# A nanobody against a GIY-YIG domain protein

## The starting design

The target is a GIY-YIG domain-containing protein from the Microgenomates group, and the sequence used may be just one domain of it. The binder is a nanobody, numbered sequentially along its chain and not by an antibody scheme. All structures and outcomes here are computed predictions, with no experimental measurement behind them.

Target sequence: MKWYVYILKCKDSSLYTGITTNVNRRINEHNSKKGAKSLLGKLPVKLLYNEVFDNQIKAAKREREIKGWRRERKLELVKRVYPEKVKPLKGR

Starting nanobody: EVQLVESGGGLVQAGGSLRLFCAASGFTVSDYFIAWLRQAPGKRREWVALINLVGDTFYADSVKDRFTISRDNAKNTVSLQMNSLKPEDTAIYFCARFDGPRYPLWGQGTQVTVSS

Predicted structure:
């Protein structure tokens, strides 16, 4: 069974980290106000990033790790997928 | 074995159309973000289009409204429909699978040449 750790962009541009076995269903649940209560004032949400795991324990550990990161570190992951949509740091 | 194989490239006159295909084996395309990138002679590889797990699509400004990325889950392929082609679209086109912090999986590329 595959497990997905994902990052969402909320309406207020905040980032939400979650875990699920079905990303499409979970995002639909969130956007239908049937998901996480913390998102209710921040809908709609859009998928920015995911990681796939074959093990729930590894996925849960990774979700907890990413949840603890500052916004800027989470955005470093998103840049790997959307380099043109995330402005590169100048003077790197 | 896990791999991506691009096809559908060729020579086309400006204003014409081509459809590129990216065939995946060893994994399911709908589990990952899949992108098309391209590299013109003497230039850096640039991002062209992307499709995510839930079917959202994203495009570079230079190809927006001319190119369409789509996914066929039954055939386990991602395609790039390229319309209104211009000489500056000439490049090797690659598909890529993004897998979190790991290096993307790349295909070998397919050449697209647009003559004026």
């Amino acid at each position: 069974m595959k497990w997905y750790v994902y990052i969402l962009k909320c309406k207020d541009s905040s980032l939400y980290t979650g875990i699920t076995t079905n990303v499409n269903r979970r995002i639909n649940e969130h956007n239908s106000k049937k998901g996480a209560k913390s998102l209710l004032g921040k809908l709609p949400v859009k998928l920015l990033y995911n990681e796939v795991f074959d093990n729930q324990i590894k996925a849960a550990k990774r979700e907890r790790e990413i949840k603890g990161w500052r916004r800027e570190r989470k955005l470093e992951l998103v840049k790997r997928v959307y380099p043109e949509k995330v402005k590169p740091l100048k003077g790197r | 074995e896990v791999q991506l194989v691009e096809s559908g490239g060729g020579l086309v006159q400006a204003g014409g159309s081509l459809r590129l295909f990216c065939a995946a084996s060893g994994f399911t395309v709908s589990d990952y973000f899949i992108a098309w990138l391209r590299q013109a002679p003497g230039k850096r590889r640039e991002w062209v289009a992307l499709i995510n797990l839930v079917g959202d699509t994203f495009y570079a400004d230079s190809v927006k409204d001319r190119f369409t990325i789509s996914r066929d889950n039954a055939k386990n392929t991602v395609s790039l429909q390229m319309n209104s082609l211009k000489p500056e679209d000439t490049a090797i086109y690659f598909c890529a699978r993004f897998d979190g912090p790991r290096y993307p999986l790349w295909g070998q590329g397919t050449q697209v040449t647009v003559s004026s």

The nanobody sits across the target's strand from Lys46 to Val52 and the helix end and loop from Arg80 to Pro83. In CDR1, Asp31 pairs with target Lys2 and Tyr4, Tyr32 rests on target Val52, and Phe33 covers target Leu47, Leu48, Tyr49 and Val81. In CDR2, Asn52 meets target Leu47, Leu53 and Val54 reach the helix bearing target Val23, and Leu50 and Phe58 lie against target Tyr82. Framework Trp47 touches target Pro83, while Phe98 and Pro101 of CDR3 gather around target Arg80.

Each mutant is made from the best design so far and compared with it.

## Leucine in place of Phe33

This CDR1 mutation is predicted to leave the nanobody about as sticky toward the target as before. Leucine keeps target Val81 and picks up Tyr82, but gives up the ring's contacts with the strand from Leu47 to Tyr49. The pose shifts, bringing binder Leu50 and Phe58 against the target's stretch from Val86 to Pro88, which may offset the loss. Phe33 is retained.

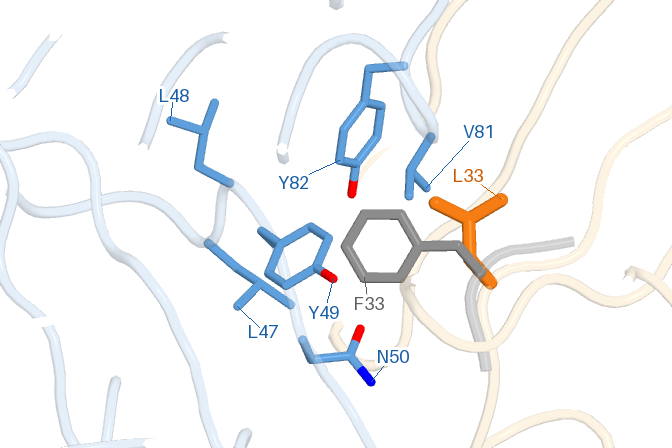
Leucine in place of Phe33 near target Leu47, Tyr49, Val81 and Tyr82, with the old side chain gray, the new one orange and target residues blue. Dashes in these pictures mark polar contacts in a single prediction; a bond that most other predictions lack is treated as absent in the text.

## Glutamate in place of Asp31

With glutamate at this CDR1 position, the predicted hold on the target is looser. Aspartate forms a salt bridge with target Lys2, packs against and hydrogen-bonds to Tyr4, and makes a backbone hydrogen bond to Asn50. Glutamate keeps only the interaction with Lys2. Its extra methylene seems to preserve the charge pairing while spoiling the rest of the fit.

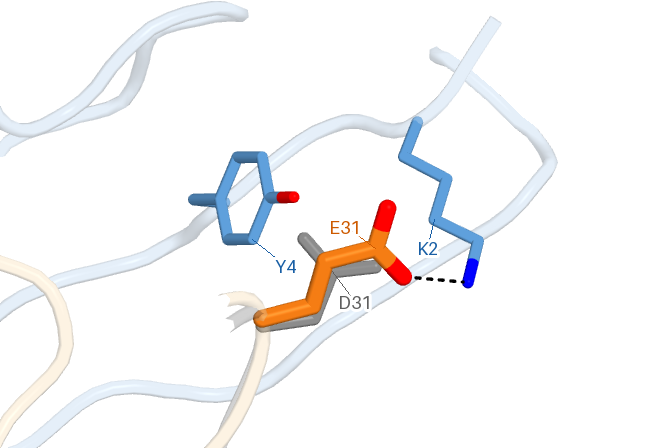
Glutamate in place of Asp31, with target Lys2 and Tyr4.

## Tyrosine in place of Asp31

Tyrosine at the same position moves the computed affinity downward. The salt bridge and hydrogen bonds disappear, and the new residue only grazes target Tyr4, Asn50 and Val52. A large neutral ring apparently finds little to compensate for them.

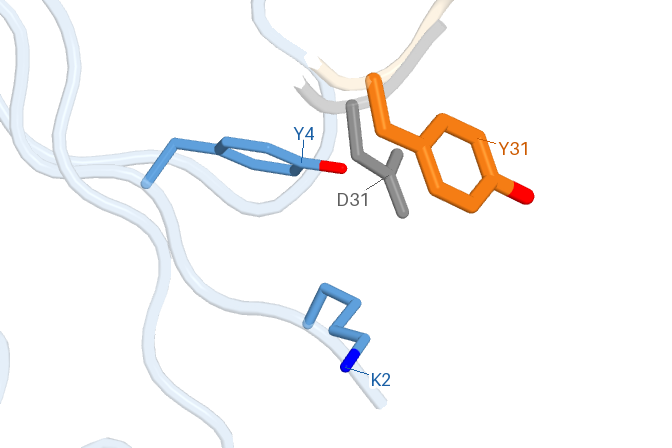
Tyrosine in place of Asp31, with target Lys2 and Tyr4.

## Proline in place of Val54

Proline at this CDR2 position is expected to make a poorer binder. Valine spans target Val23, Asn24 and Leu47, whereas proline touches only Leu47. Binder Asn52 gains a hydrogen bond to the backbone of target Leu47, but binder Asp31 loses its bond to target Asn50. Leaving the helix uncovered is a plausible cost, as is proline's constraint on the loop.

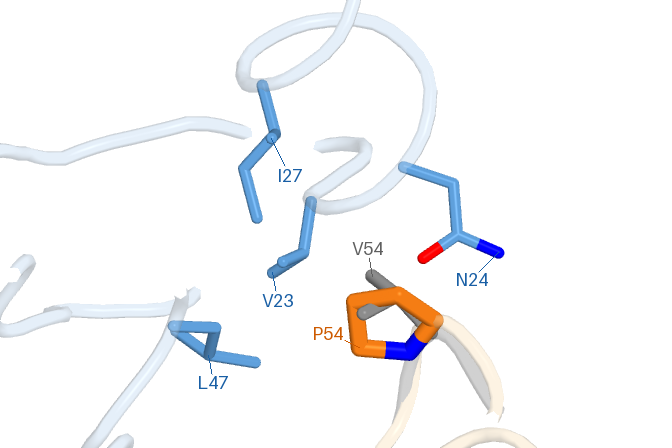
Proline in place of Val54, with target Val23, Asn24, Ile27 and Leu47.

## Histidine in place of Leu53

With histidine at this CDR2 position, predicted binding is greatly reduced. Leucine fits among target Tyr4, Val23 and Asn50, but the mutant cannot be placed reliably on the target. A rigid, polar ring may fit this space badly, though no contacts are available to confirm that.

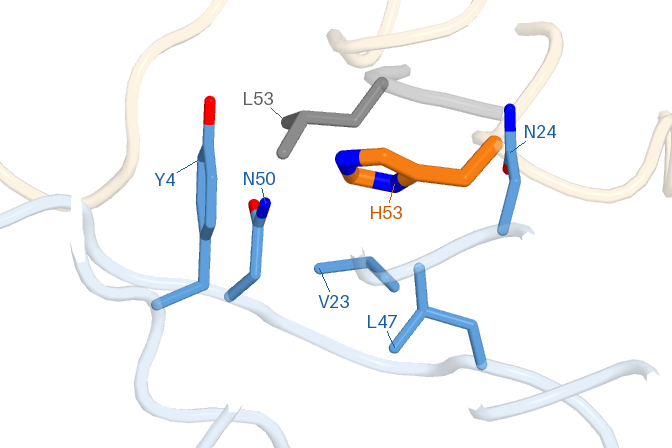
Histidine in place of Leu53, with target Tyr4, Val23 and Asn50.

## Glutamine in place of Asp31

Glutamine renders the modelled nanobody less sticky. It only brushes target Lys2, Tyr4, Asn50 and Val52, without aspartate's salt bridge or hydrogen bonds. Together with glutamate and tyrosine, it suggests that this position suits a side chain that is both short and acidic. The starting design remains the best so far.

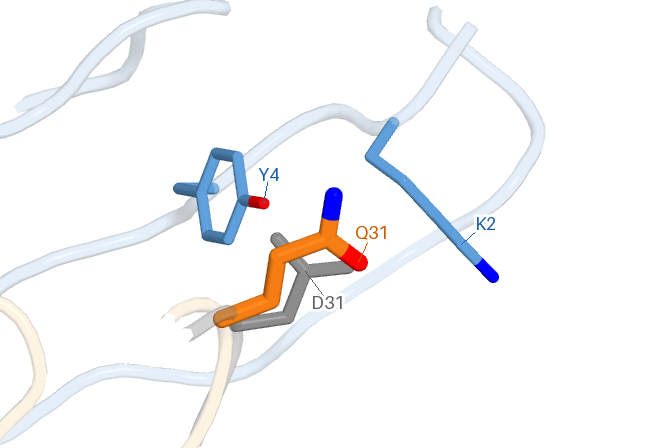
Glutamine in place of Asp31, with target Lys2 and Tyr4.

## Tyrosine in place of Arg102

This CDR3 mutant has a firmer predicted hold than the best design so far. Both side chains make only glancing contact with target Arg80, so direct contacts do not explain the gain, although removing a positive charge near that arginine could help.

The interface adjusts elsewhere. Binder Trp47 meets target Tyr82, binder Asp56 meets target Lys46, and binder Asn52 bonds to the backbone of target Leu47. Meanwhile binder Asp31 loses its hydrogen bonds, and binder Leu53 leaves target Asn50. Tyr102 is carried forward.

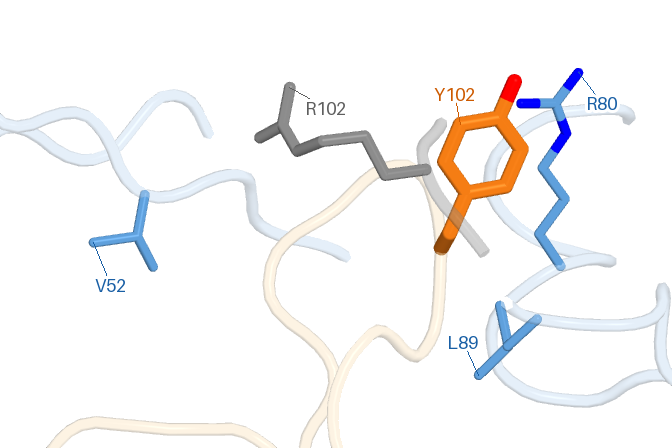
Tyrosine in place of Arg102, with target Val52, Arg80 and Leu89.

## Leucine in place of Phe98

Under this CDR3 mutation, the computed affinity falls sharply. Phenylalanine lies against target Tyr49, Arg80 and Val81, and leucine reaches only Val81. Binder Pro101 gains contact with target Tyr49 and Leu77, evidently without making up the difference. The site seems to need a ring's broad face as well as hydrophobicity.

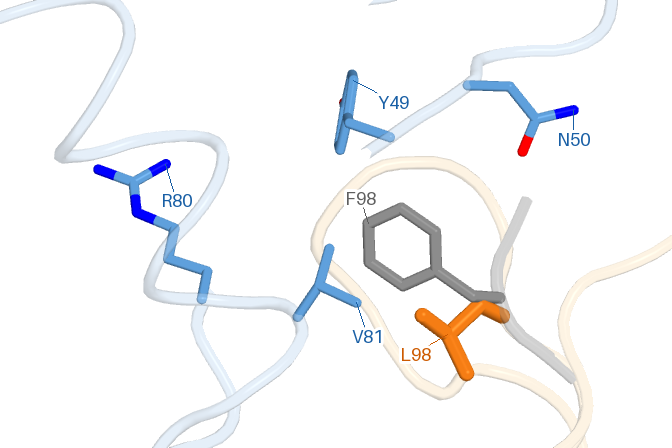
Leucine in place of Phe98, with target Tyr49, Arg80 and Val81.

## Methionine in place of Tyr103

Methionine at this CDR3 position is predicted to give a weaker binder. Tyrosine packs against target Val81 and hydrogen-bonds to its backbone, while methionine, which has no hydroxyl, makes no lasting contact. Binder Asp31 recovers its starting hydrogen bonds, but binder Asn52 loses its bond to target Leu47, and binder Asp56 and Phe58 leave target Lys46. Tyr103 may thus help set how the whole nanobody sits.

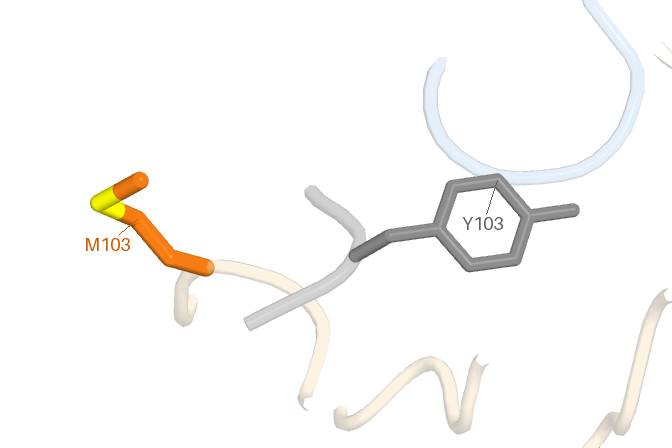
Methionine in place of Tyr103, with the old binder laid onto the new pose and no target residue near enough to draw.

## Phenylalanine in place of Asp99

With phenylalanine at this CDR3 position, binding is expected to be much reduced. Aspartate only skims target Asn50, Glu51 and Val52, yet the mutant has no dependable placement. Such light contacts do not account for the loss; the ring may crowd the strand or distort the loop.

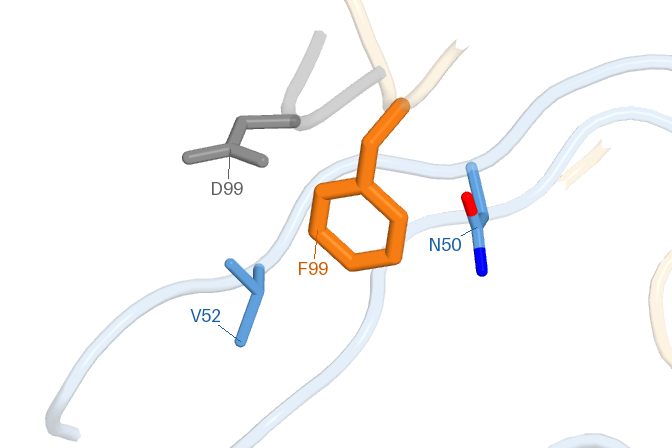
Phenylalanine in place of Asp99, with target Asn50 and Val52.

## Leucine in place of Asn52

This CDR2 mutation makes the nanobody far less sticky in the prediction. Asparagine packs against target Leu47 and hydrogen-bonds to its backbone, and with leucine no convincing complex emerges. The side chains are similar in size, so the missing amide is a likely cause: even beside a hydrophobic residue, exposed backbone can call for a polar partner.

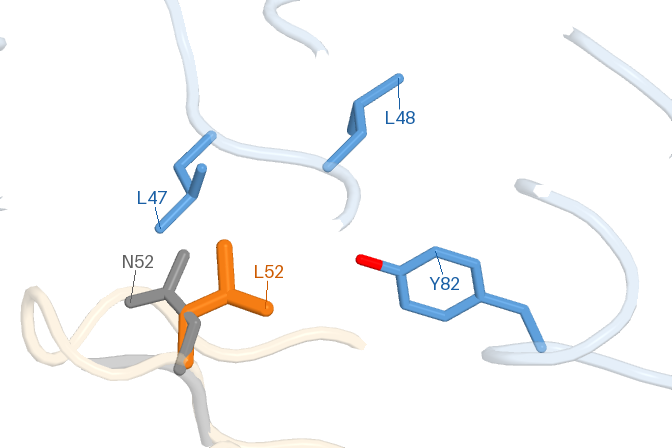
Leucine in place of Asn52, laid onto the earlier design's pose, with target Leu47, Leu48 and Tyr82.

## Lysine in place of Phe98

Judged against the best design so far, the lysine mutant's predicted hold is much looser. No trustworthy arrangement replaces the ring's packing against target Tyr49, Arg80 and Val81. Lysine lacks a flat face and would bring a positive charge close to target Arg80, and both probably count against it.

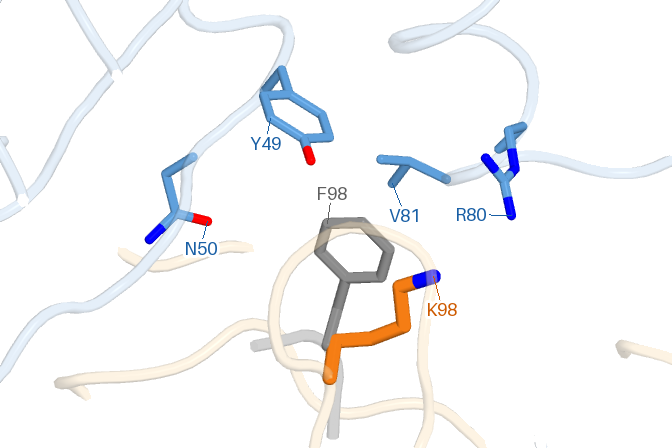
Lysine in place of Phe98, with target Tyr49, Arg80 and Val81.

## Tryptophan in place of Tyr102

Tryptophan here lowers the computed affinity. Tyrosine's faint contact with target Arg80 goes, and nothing steady replaces it. As with methionine in place of Tyr103, binder Asp31 regains its hydrogen bonds while contacts with target Lys46 and Leu47 are lost. Tryptophan is also uncharged, so charge removal alone is unlikely to explain tyrosine's advantage; size or shape may matter too.

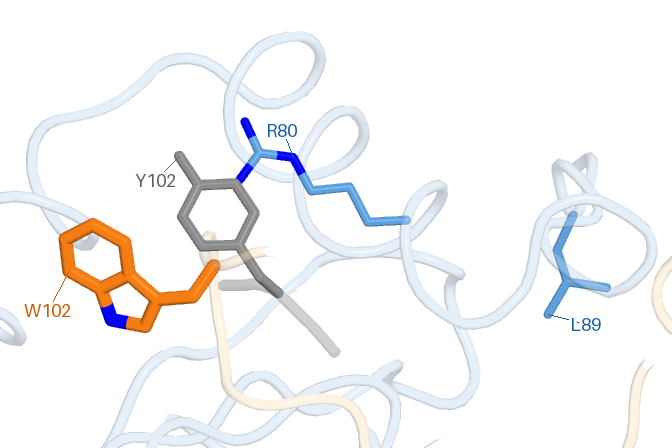
Tryptophan in place of Tyr102, with target Arg80 and Leu89.

## Serine in place of Tyr32

Serine at this CDR1 position is expected to make a far poorer binder. Tyrosine rests on target Val52, and the mutant cannot be positioned with any certainty. Serine is probably too small to cover that valine. The loss is large for so modest a contact, so the ring may also support the binder's own loops.

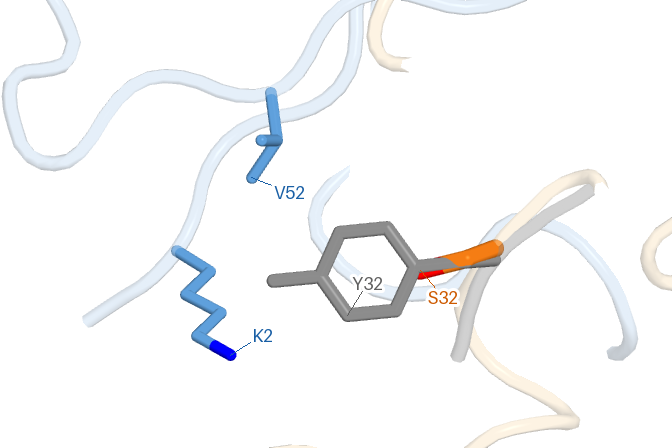
Serine in place of Tyr32, with target Lys2 and Val52.

## Leucine in place of Tyr103

With leucine at this position, modelled binding is reduced. Like methionine, it loses both the packing and the hydrogen bond at target Val81. Binder Asp31 again recovers its bonds, while binder Trp47, Asn52 and Asp56 lose contacts. A hydrophobic side chain alone appears insufficient without tyrosine's reach and hydroxyl.

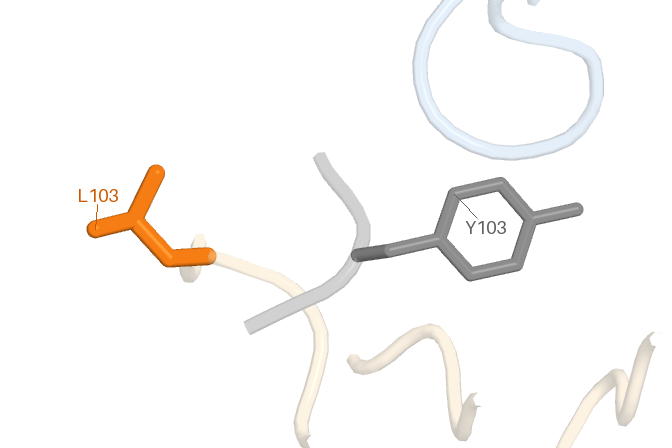
Leucine in place of Tyr103, with the old binder laid onto the new pose and no target residue within drawing range.

## Tyrosine in place of Phe98

Tyrosine makes the nanobody stickier in the prediction. It preserves the ring's packing against target Tyr49, Arg80 and Val81 and adds a hydrogen bond to Tyr49. Elsewhere, binder Tyr32 gains target Lys2 and binder Val54 gains target Leu47, while the bond from binder Asn52 and contacts with target Lys46 drop away. The likely benefit is a new polar interaction that sacrifices none of the aromatic fit. Tyr98 is carried forward with Tyr102.

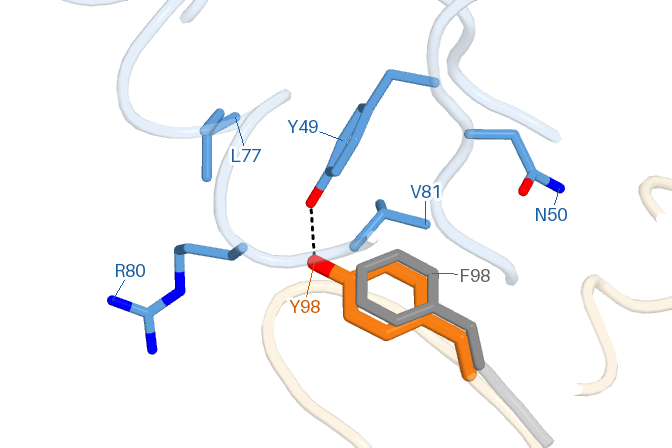
Tyrosine in place of Phe98, with target Tyr49, Arg80 and Val81.

## Glutamine in place of Leu53

This mutant's predicted hold is firmer than that of the best design so far. Glutamine keeps leucine's contact with target Val23, gives up Tyr4 and hydrogen-bonds to Asn50. Binder Asn52 recovers its bond to the backbone of target Leu47, binder Asp31 makes a backbone bond to target Tyr4, and binder Val54 trades target Leu47 for Ile27.

Histidine is also polar but fared very poorly in the starting design. The advantage therefore seems to lie in a flexible chain that can pack along its length and still position an amide. Gln53 is carried forward.

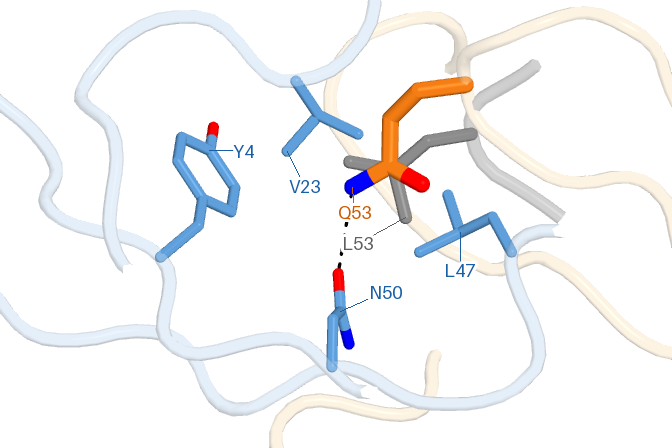
Glutamine in place of Leu53, with target Tyr4, Val23 and Asn50.

## Arginine in place of Tyr98

Arginine sends the computed affinity steeply downward. It hydrogen-bonds to the backbone of target Val78, but loses tyrosine's packing against target Tyr49, Arg80 and Val81 and its bonds to Tyr49 and Asn50. Binder Asp56 and Pro101 find new contacts, while binder Phe33 leaves target Val81 and binder Trp47 leaves target Pro83. As with leucine and lysine, the missing aromatic ring is a likely cause, and Tyr98 stays.

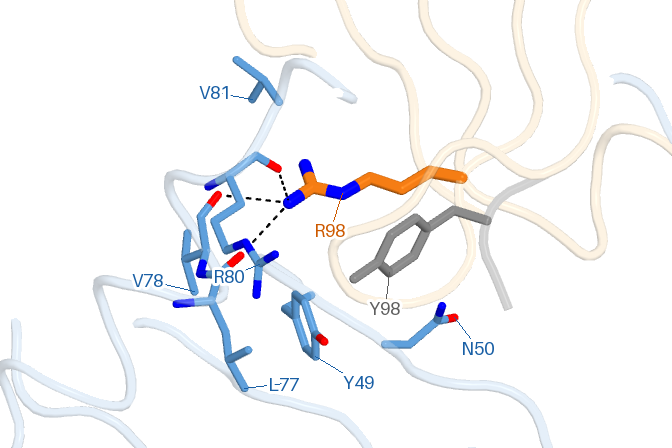
Arginine in place of Tyr98, with target Tyr49, Val78, Arg80 and Val81.

## The resulting design

The best design overall combines tyrosine in place of Arg102, tyrosine in place of Phe98 and glutamine in place of Leu53. It is predicted to bind far better than the starting nanobody, with a confidently modelled interface.

Final nanobody: EVQLVESGGGLVQAGGSLRLFCAASGFTVSDYFIAWLRQAPGKRREWVALINQVGDTFYADSVKDRFTISRDNAKNTVSLQMNSLKPEDTAIYFCARYDGPYYPLWGQGTQVTVSS

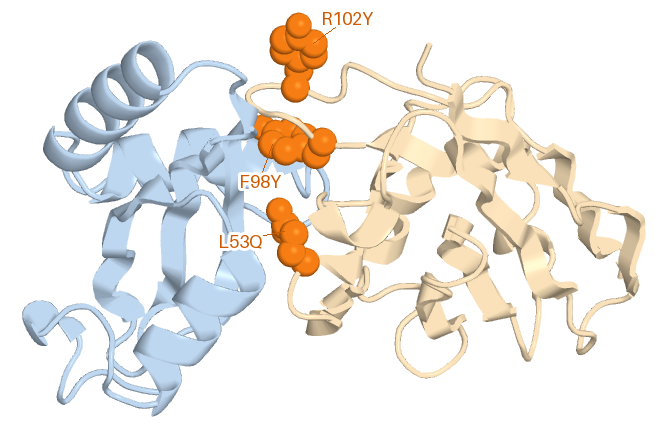
The whole final complex, with the target pale blue, the binder pale orange and the side chains that differ from the start as orange spheres.

## What this target wants from a binder

The predictions favor aromatic packing around target Tyr49, Arg80 and Val81, secured by hydrogen bonds. Binder position 98 does best with tyrosine, whose ring covers this patch while bonding to target Tyr49. Binder Tyr103 holds target Val81 from another position, and binder Phe33 links that valine to the strand, although leucine can substitute with a shifted pose. Binder Trp47, Leu50 and Phe58 cover target Tyr82. Tyrosine is also preferred at binder position 102, for reasons the contacts leave unclear.

Along the target's strand, the models favor well-placed polar groups: binder Asn52 at the backbone of target Leu47, and binder Gln53 at target Asn50. Binder Tyr32 and Asp99 meet target Val52, the latter with a bond between backbones, and binder Val54 covers the neighboring helix. Aspartate is the preferred residue tested at binder position 31, though its salt bridge is not among the final contacts.

The predictions weigh most heavily against aliphatic or positively charged residues at binder position 98, serine at 32, leucine at 52, histidine at 53 and phenylalanine at 99. They also disfavor longer side chains at 31, proline at 54, tryptophan at 102 and aliphatic replacements at 103.